Sequence edits at the interface between a nanobody and mimivirus protein R325

The surface considered here lies on uncharacterized protein R325 of Acanthamoeba polyphaga mimivirus and spans helices, strands and loops, with a mixture of aromatic, aliphatic and charged side chains. The binder is a nanobody (VHH). All structures and changes in binding are computed by a model, not measured.

Target sequence: SYVKSDITNKSYLVQNLPNKEEAAHILGIIDKRISILDDYLRENINKFTEYKPYIEQFNNRIKKLTLYENAPDGKYTSFTVDKGKEIALCLRSRKTGQIHDINLVMYVTLHELAHVACPETDHTELFKKIFIFLIKISIDLNIYKHIDYEADPAEYCGLVIDEDLLK

Starting nanobody: EVQLVESGGGLVQAGGSLRLFCAASGFTVSSSDVAWLRQAPGKRREWVALIESDGSTDYAKSVKDRFTISRDNAKNTVSLQMNSLKPEDTAIYFCAKATGGTILSYSSWGQGTQVTVSS

Here is the predicted structure of the unmutated complex.
Amino acid sequence: SYVKSDITNKSYLVQNLPNKEEAAHILGIIDKRISILDDYLRENINKFTEYKPYIEQFNNRIKKLTLYENAPDGKYTSFTVDKGKEIALCLRSRKTGQIHDINLVMYVTLHELAHVACPETDHTELFKKIFIFLIKISIDLNIYKHIDYEADPAEYCGLVIDEDLLK
Amino acid sequence: EVQLVESGGGLVQAGGSLRLFCAASGFTVSSSDVAWLRQAPGKRREWVALIESDGSTDYAKSVKDRFTISRDNAKNTVSLQMNSLKPEDTAIYFCAKATGGTILSYSSWGQGTQVTVSS
């Protein structure tokens, strides 16, 4: 079902479950944070010479982004469609059924945004470099808080996130 | 370059069957996780079936026992046998290669093949 977020006044496609209002709220926060990141990177592109082609690709692809909640089925929980036209996010813990913490969802979002920015399709060394870059910028913008998931692993939709790329 | 090309879609009456094919290049289907997803008119993409590198399969509840995912390693193809088709199965069907690593996602997609199930 489509549910309106009071953060963005946009409606998001979420699962038709009792906490669907919370799911739409989380997507609204994520959507706003993506916009903050996009604006910052566009305004400051000349500060990041090494990353300039990836920022340009990111800026172009994210213009018409549609963000929505993924269905809970299957092993793979989040994905990017047409290199940034759509991003589907899993929002609900498979352990508790509750909406995941926003910071954890933001980490996964940054992972998908790295695919949007990266010209390569797999988790290459370039992908990792871009992902780390986006994480660091997001920390500086206060839209992500660093968590050492290697030391304190987190459950995300039945998967375990247990890596800290900043180390 | 990773590429996936879907085929086998078409128009079929409710209760009928279709077999979809995904021709892969730039990677080996036997060493990757490959999925079928679908997108109905006015809806977002939803997962349908997965075949993992070890041969394990999994299905969305809405298609379980009606759809079968399989692969042909010699032809480097993945297929989806769809039986007992319903009008609600009408969608564009996409084949996707999963990306490995800490967060599992689909980032490589084909162009899709249309399946239309008439009542």

Numbering is sequential along each chain and follows no antibody scheme. Edits are always to the binder, and each variant is built on and compared with the parent, the best design so far.

(1) The edit p.Leu104Val shortens a CDR3 side chain whose contacts are unknown, because the starting design cannot be docked reliably. The variant's predicted engagement with the target remains equally poor, and the parent stays. Its placement is also uncertain, so little can be inferred.

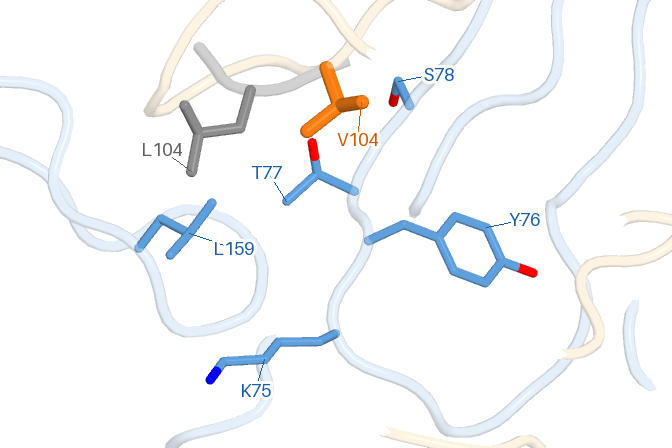
The p.Leu104Val site, with the old side chain gray, the new one orange and target residues, including Lys75, Tyr76 and Leu159, blue. Dashes in these pictures mark polar contacts in a single prediction; a bond that most other predictions lack is treated as absent in the text.

(2) The edit p.Ile103Leu moves a side-chain branch in CDR3, again with no known prior contacts. Predicted affinity rises slightly, and the variant becomes the parent. Leu103 rests against target Tyr107, Val108, His111 and Ile161, suggesting that leucine's shape suits this largely helical, hydrophobic patch.

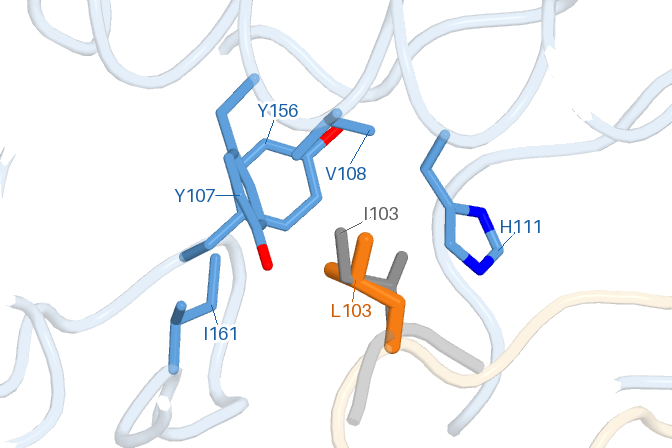
The p.Ile103Leu site with target Tyr107, Val108, His111 and Ile161.

(3) The edit p.Thr99Asn replaces a CDR3 threonine lying against target His123. Modelled binding is slightly impaired, and the edit is dropped. The variant has no dependable placement, but the more polar amide may pack less well.

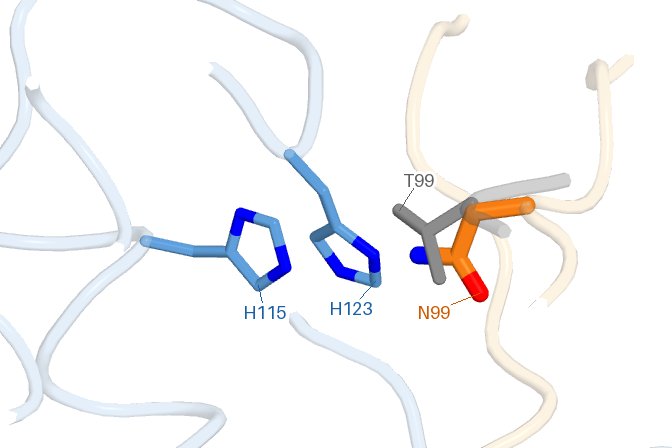
The p.Thr99Asn site with target His115 and His123.

(4) In CDR1, p.Asp33Trp replaces an aspartate that forms a salt bridge with target Lys75 and hydrogen-bonds and packs with Tyr76. Predicted engagement fades, so Asp33 stays. Docking becomes uncertain; a bulky indole probably fits this polar niche poorly.

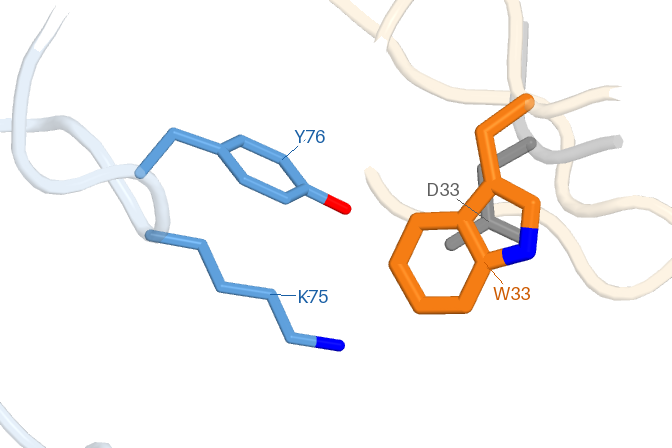
The p.Asp33Trp site with target Lys75 and Tyr76.

(5) The edit p.Tyr106Phe removes the hydroxyl from a CDR3 ring contacting target Tyr76 and Phe79. Computed affinity stays about level, and the parent is retained. The hydroxyl may be dispensable, although this variant cannot be positioned with confidence.

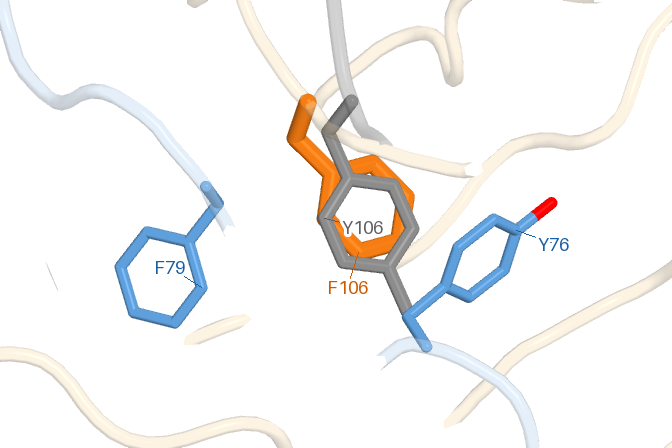
The p.Tyr106Phe site with target Tyr76 and Phe79.

(6) The edits p.Leu50Gln in CDR2 and p.Ala98Leu in CDR3 alter two residues touching target Tyr76, the first also touching Lys75. Predicted binding is impaired, and neither is kept. No reliable complex emerges; added polarity at 50 or bulk at 98 could be responsible.

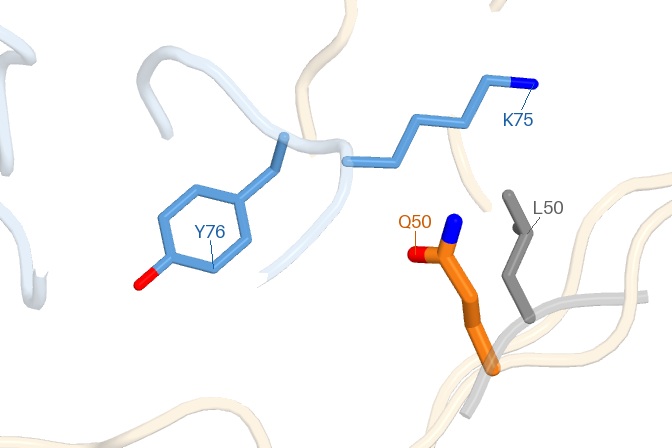
The p.Leu50Gln site with target Lys75 and Tyr76.

(7) In CDR3, p.Ala98Gly removes a methyl resting on target Tyr76, while p.Ser107Asp replaces a serine hydrogen-bonded to the target's Thr121 backbone. Predicted engagement intensifies greatly, and both edits are carried forward. Gly98 only grazes target Tyr76 and Asp122. Asp107 packs against target Thr121 and hydrogen-bonds to the Asp122 backbone, despite that residue's like charge. Binder Arg44 gains contact with target Ala71, and binder Asp33 loses its salt bridge. The loop may settle differently, but this variant cannot apportion the credit.

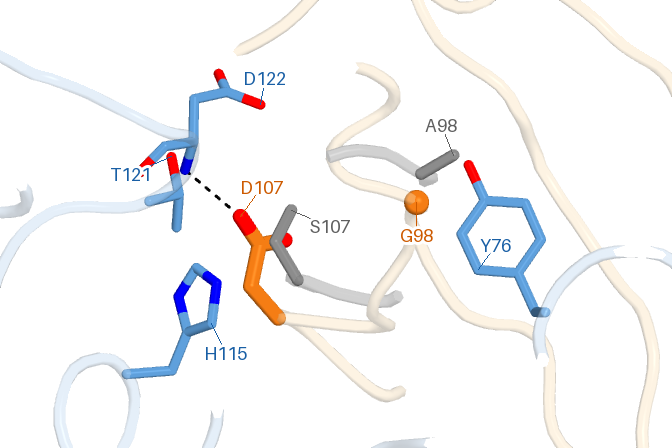
The p.Ala98Gly and p.Ser107Asp sites with target Tyr76, Thr121 and Asp122.

(8) The edits p.Gly98Ser and p.Asp107Phe enlarge the same residues, which lie by target Tyr76, Thr121 and Asp122. Predicted affinity falls sharply, and both are discarded. With no trustworthy placement, crowding at 98 and loss of the hydrogen bond at 107 are both plausible causes.

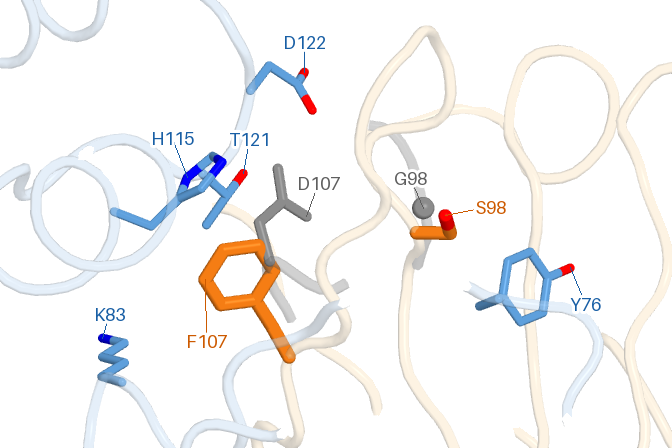
The p.Gly98Ser and p.Asp107Phe sites with target Tyr76, Thr121 and Asp122.

(9) In CDR3, p.Thr102Pro changes a residue skimming target Leu159 to Asp162, and p.Ser105Thr one hydrogen-bonded to target Glu112. Modelled binding is slightly improved, and both enter the parent. Pro102 remains peripheral. Thr105 keeps the bond, adds another to the target's Ser78 backbone and meets target His111 and His115. The binder's Gly101 backbone also bonds to target His123. Either closer packing or a stiffer loop may help.

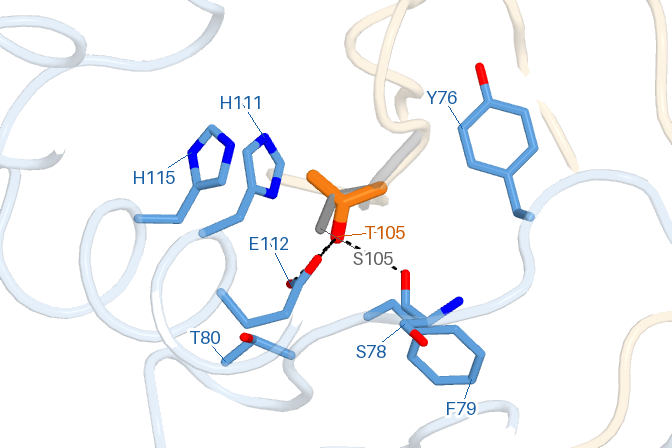
The p.Ser105Thr site with target Ser78, His111, Glu112 and His115.

(10) The edit p.Leu50Met exchanges the CDR2 leucine lying against target Lys75 and Tyr76. Predicted engagement remains steady, and leucine stays. Met50 touches only Tyr76, while binder Arg44 bonds to the target's Val14 backbone. Either hydrophobic side chain appears adequate.

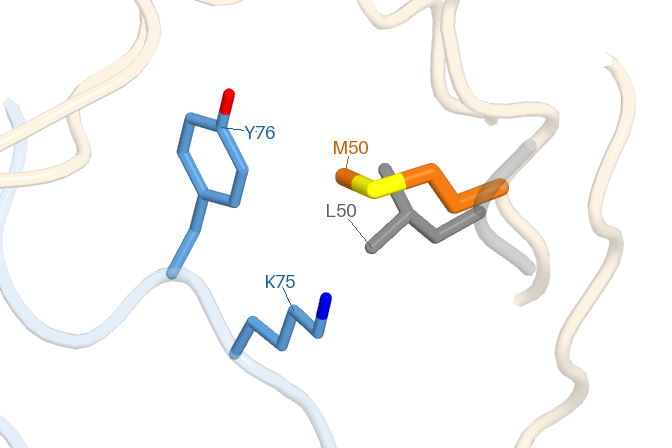
The p.Leu50Met site with target Lys75 and Tyr76.

(11) The edit p.Gly98Ala restores a methyl where glycine brushes target Tyr76 and Asp122. Computed affinity falls, so glycine is retained. Ala98 packs against Tyr76 and binder Asp33 regains its salt bridge, but binder Gly101, Leu103 and Thr105 lose contact with target His123, Tyr107 and His111, respectively. Even one methyl may displace the loop.

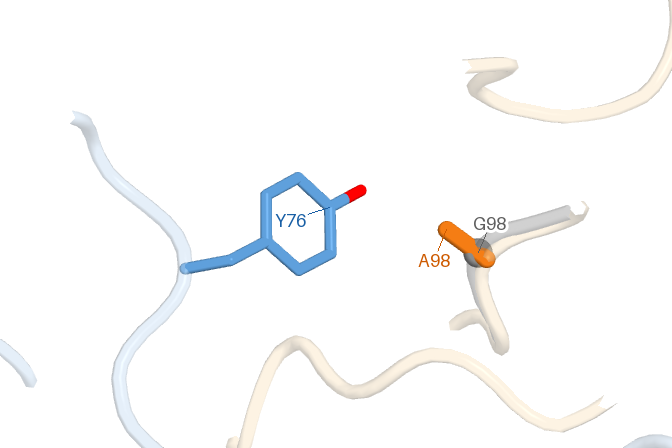
The p.Gly98Ala site with target Tyr76.

(12) In CDR3, p.Gly101Asn alters a residue whose backbone bonds to target His123, and p.Leu104Met one touching target Lys75, Tyr76 and Leu159. Predicted binding is preserved, and the parent is unchanged. The backbone bond persists, presumably because it needs no particular side chain, and Met104 keeps the Lys75 and Tyr76 contacts.

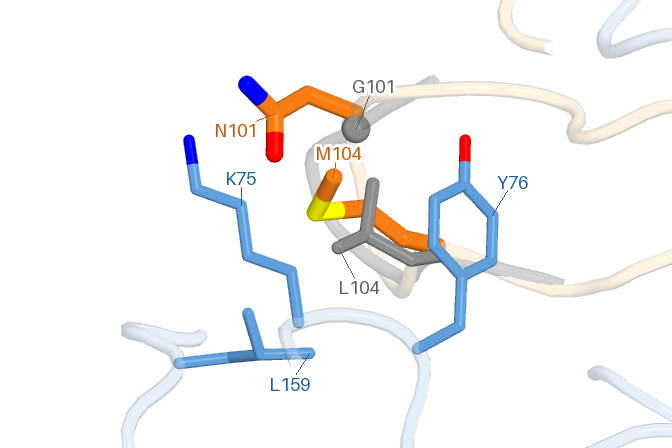
The p.Gly101Asn and p.Leu104Met sites with target Lys75, Tyr76 and Leu159.

(13) The edit p.Thr105Ser trims the residue contacting target Ser78, His111, Glu112 and His115. Predicted affinity stays about level, and threonine remains. Ser105 keeps only the Glu112 hydrogen bond, suggesting that the hydroxyl matters most, although a new salt bridge from binder Glu1 to target Lys83 may compensate.

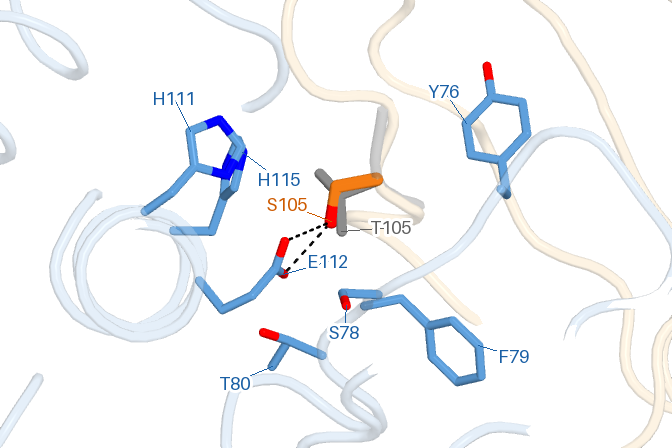
The p.Thr105Ser site with target Ser78, His111, Glu112 and His115.

(14) The edit p.Leu104Pro replaces the leucine against target Lys75, Tyr76 and Leu159. Modelled engagement intensifies, and this variant becomes the parent. Pro104 retains Lys75 and Tyr76, and binder Arg44 bonds to the target's Val14 backbone, but binder Gly101 and Leu103 lose contacts. The contacts alone do not explain the gain; proline may hold CDR3 in a favorable shape.

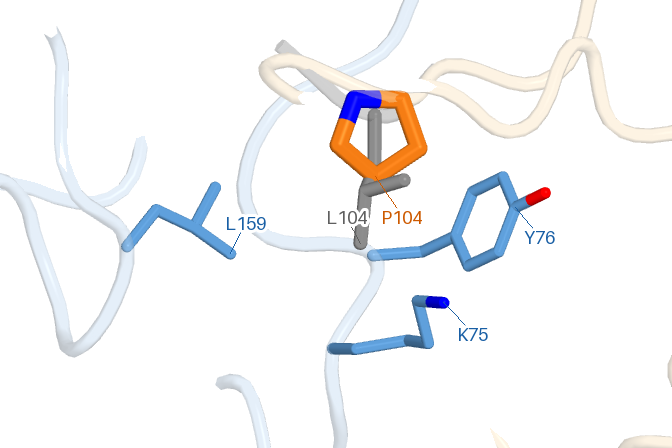
The p.Leu104Pro site with target Lys75, Tyr76 and Leu159.

(15) In CDR3, p.Gly100Thr changes a residue whose backbone bonds to target Tyr76, and p.Pro102Arg one that scarcely reaches target Leu159 and Val160. Predicted binding is preserved, and neither is adopted. The Thr100 backbone bonds to target His123 instead, and Arg102 forms salt bridges with target Asp162 and Glu163. The cost of desolvating these charges may offset their pairing.

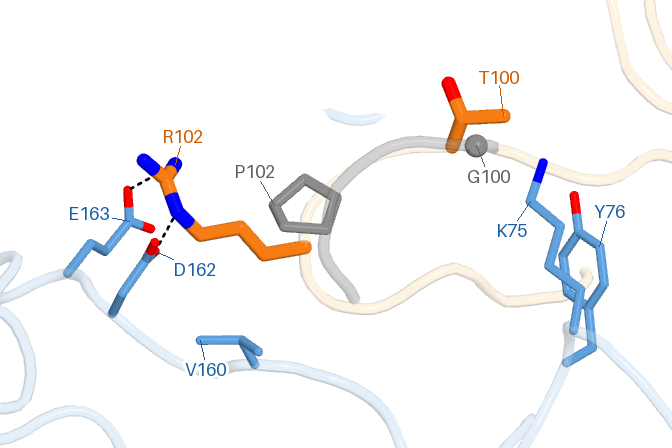
The p.Gly100Thr and p.Pro102Arg sites with target Tyr76, Asp162 and Glu163.

(16) The edit p.Pro104Tyr puts an aromatic ring where proline meets target Lys75 and Tyr76. Predicted engagement fades, and proline stays. Tyr104 keeps both contacts and adds target Leu159, while binder Gly101 and Leu103 recover theirs. Backbone restraint thus seems to matter more here than wider contact.

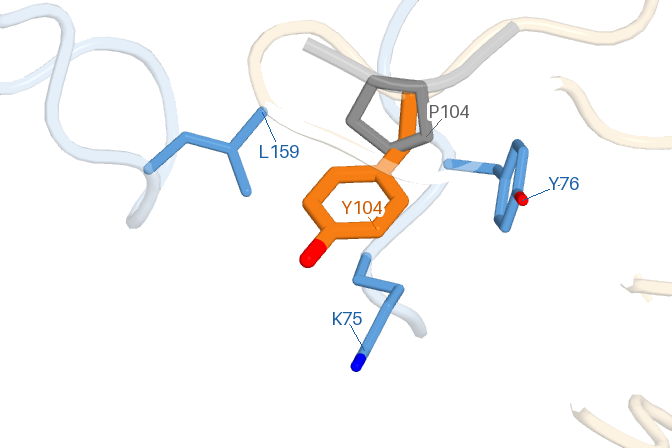
The p.Pro104Tyr site with target Lys75, Tyr76 and Leu159.

(17) The edits p.Gly100Leu and p.Asp107Thr replace the glycine bonded to target Tyr76 and the aspartate contacting target Thr121 and Asp122. Computed affinity falls, and both are dropped. The Leu100 backbone bonds to target His123, while Thr107 touches target His115 and bonds to the Thr121 backbone. Either rearrangement could outweigh the relief of charge repulsion.

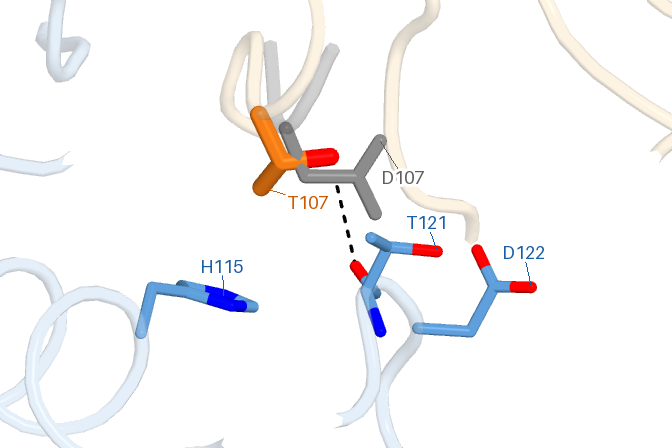
The p.Asp107Thr site with target His115, Thr121 and Asp122.

(18) The edit p.Gly98Ala, now alongside Pro104, again replaces the glycine lightly touching target Tyr76 and Asp122. Predicted binding is severely impaired, and the parent stands. Ala98 rests on Tyr76, but despite gains elsewhere, binder Leu37 leaves target Phe79 and binder Arg44 loses its bonds to the target's Val14 and Glu69 backbones. A stiffer loop may pass the methyl's displacement on to the framework.

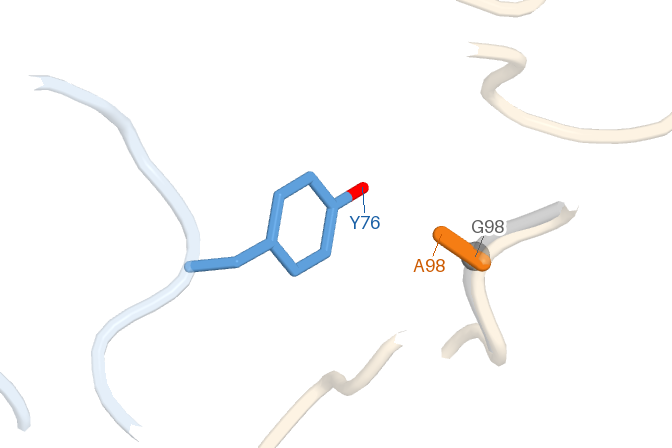
The p.Gly98Ala site with target Tyr76.

The best design overall is variant 14, which carries p.Ala98Gly, p.Thr102Pro, p.Ile103Leu, p.Leu104Pro, p.Ser105Thr and p.Ser107Asp. It is predicted to bind far better than the start, and its interface is modelled with confidence.

Final nanobody: EVQLVESGGGLVQAGGSLRLFCAASGFTVSSSDVAWLRQAPGKRREWVALIESDGSTDYAKSVKDRFTISRDNAKNTVSLQMNSLKPEDTAIYFCAKGTGGPLPTYDSWGQGTQVTVSS

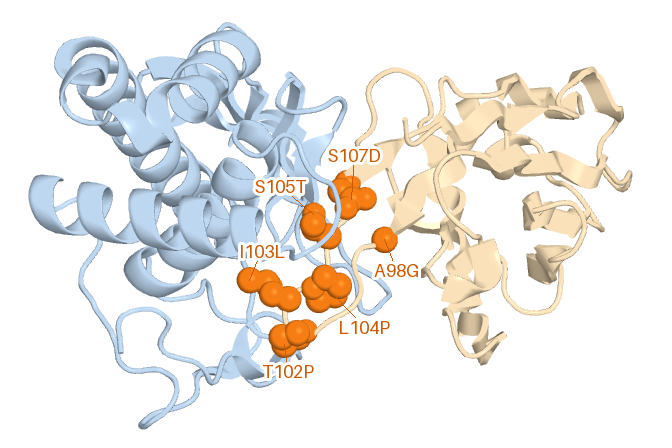
The final complex, with the target pale blue, the binder pale orange and side chains that differ from the start as orange spheres.

The predictions favor a binder that surrounds target Tyr76, using Asp33, a hydrophobic residue at 50, Pro104 and an aromatic ring at 106. In CDR3 they also favor glycine at 98, leucine at 103 against target Val108 and His111, and a small hydroxyl-bearing residue at 105 for target Glu112. Aspartate at 107 suits the target's Asp122 backbone, though its contribution is never isolated. Around this core, binder Leu37 and Trp109 cover target Phe79, binder Arg44 bonds to strand backbones, and binder Glu52 and Lys97 pair with target Lys75 and Asp122. The predictions disfavor a side chain at 98, tryptophan at 33, tyrosine in place of Pro104 and, mildly, asparagine at 99. Extra contacts alone bring no dependable gain, and the shape of CDR3 appears to count for more.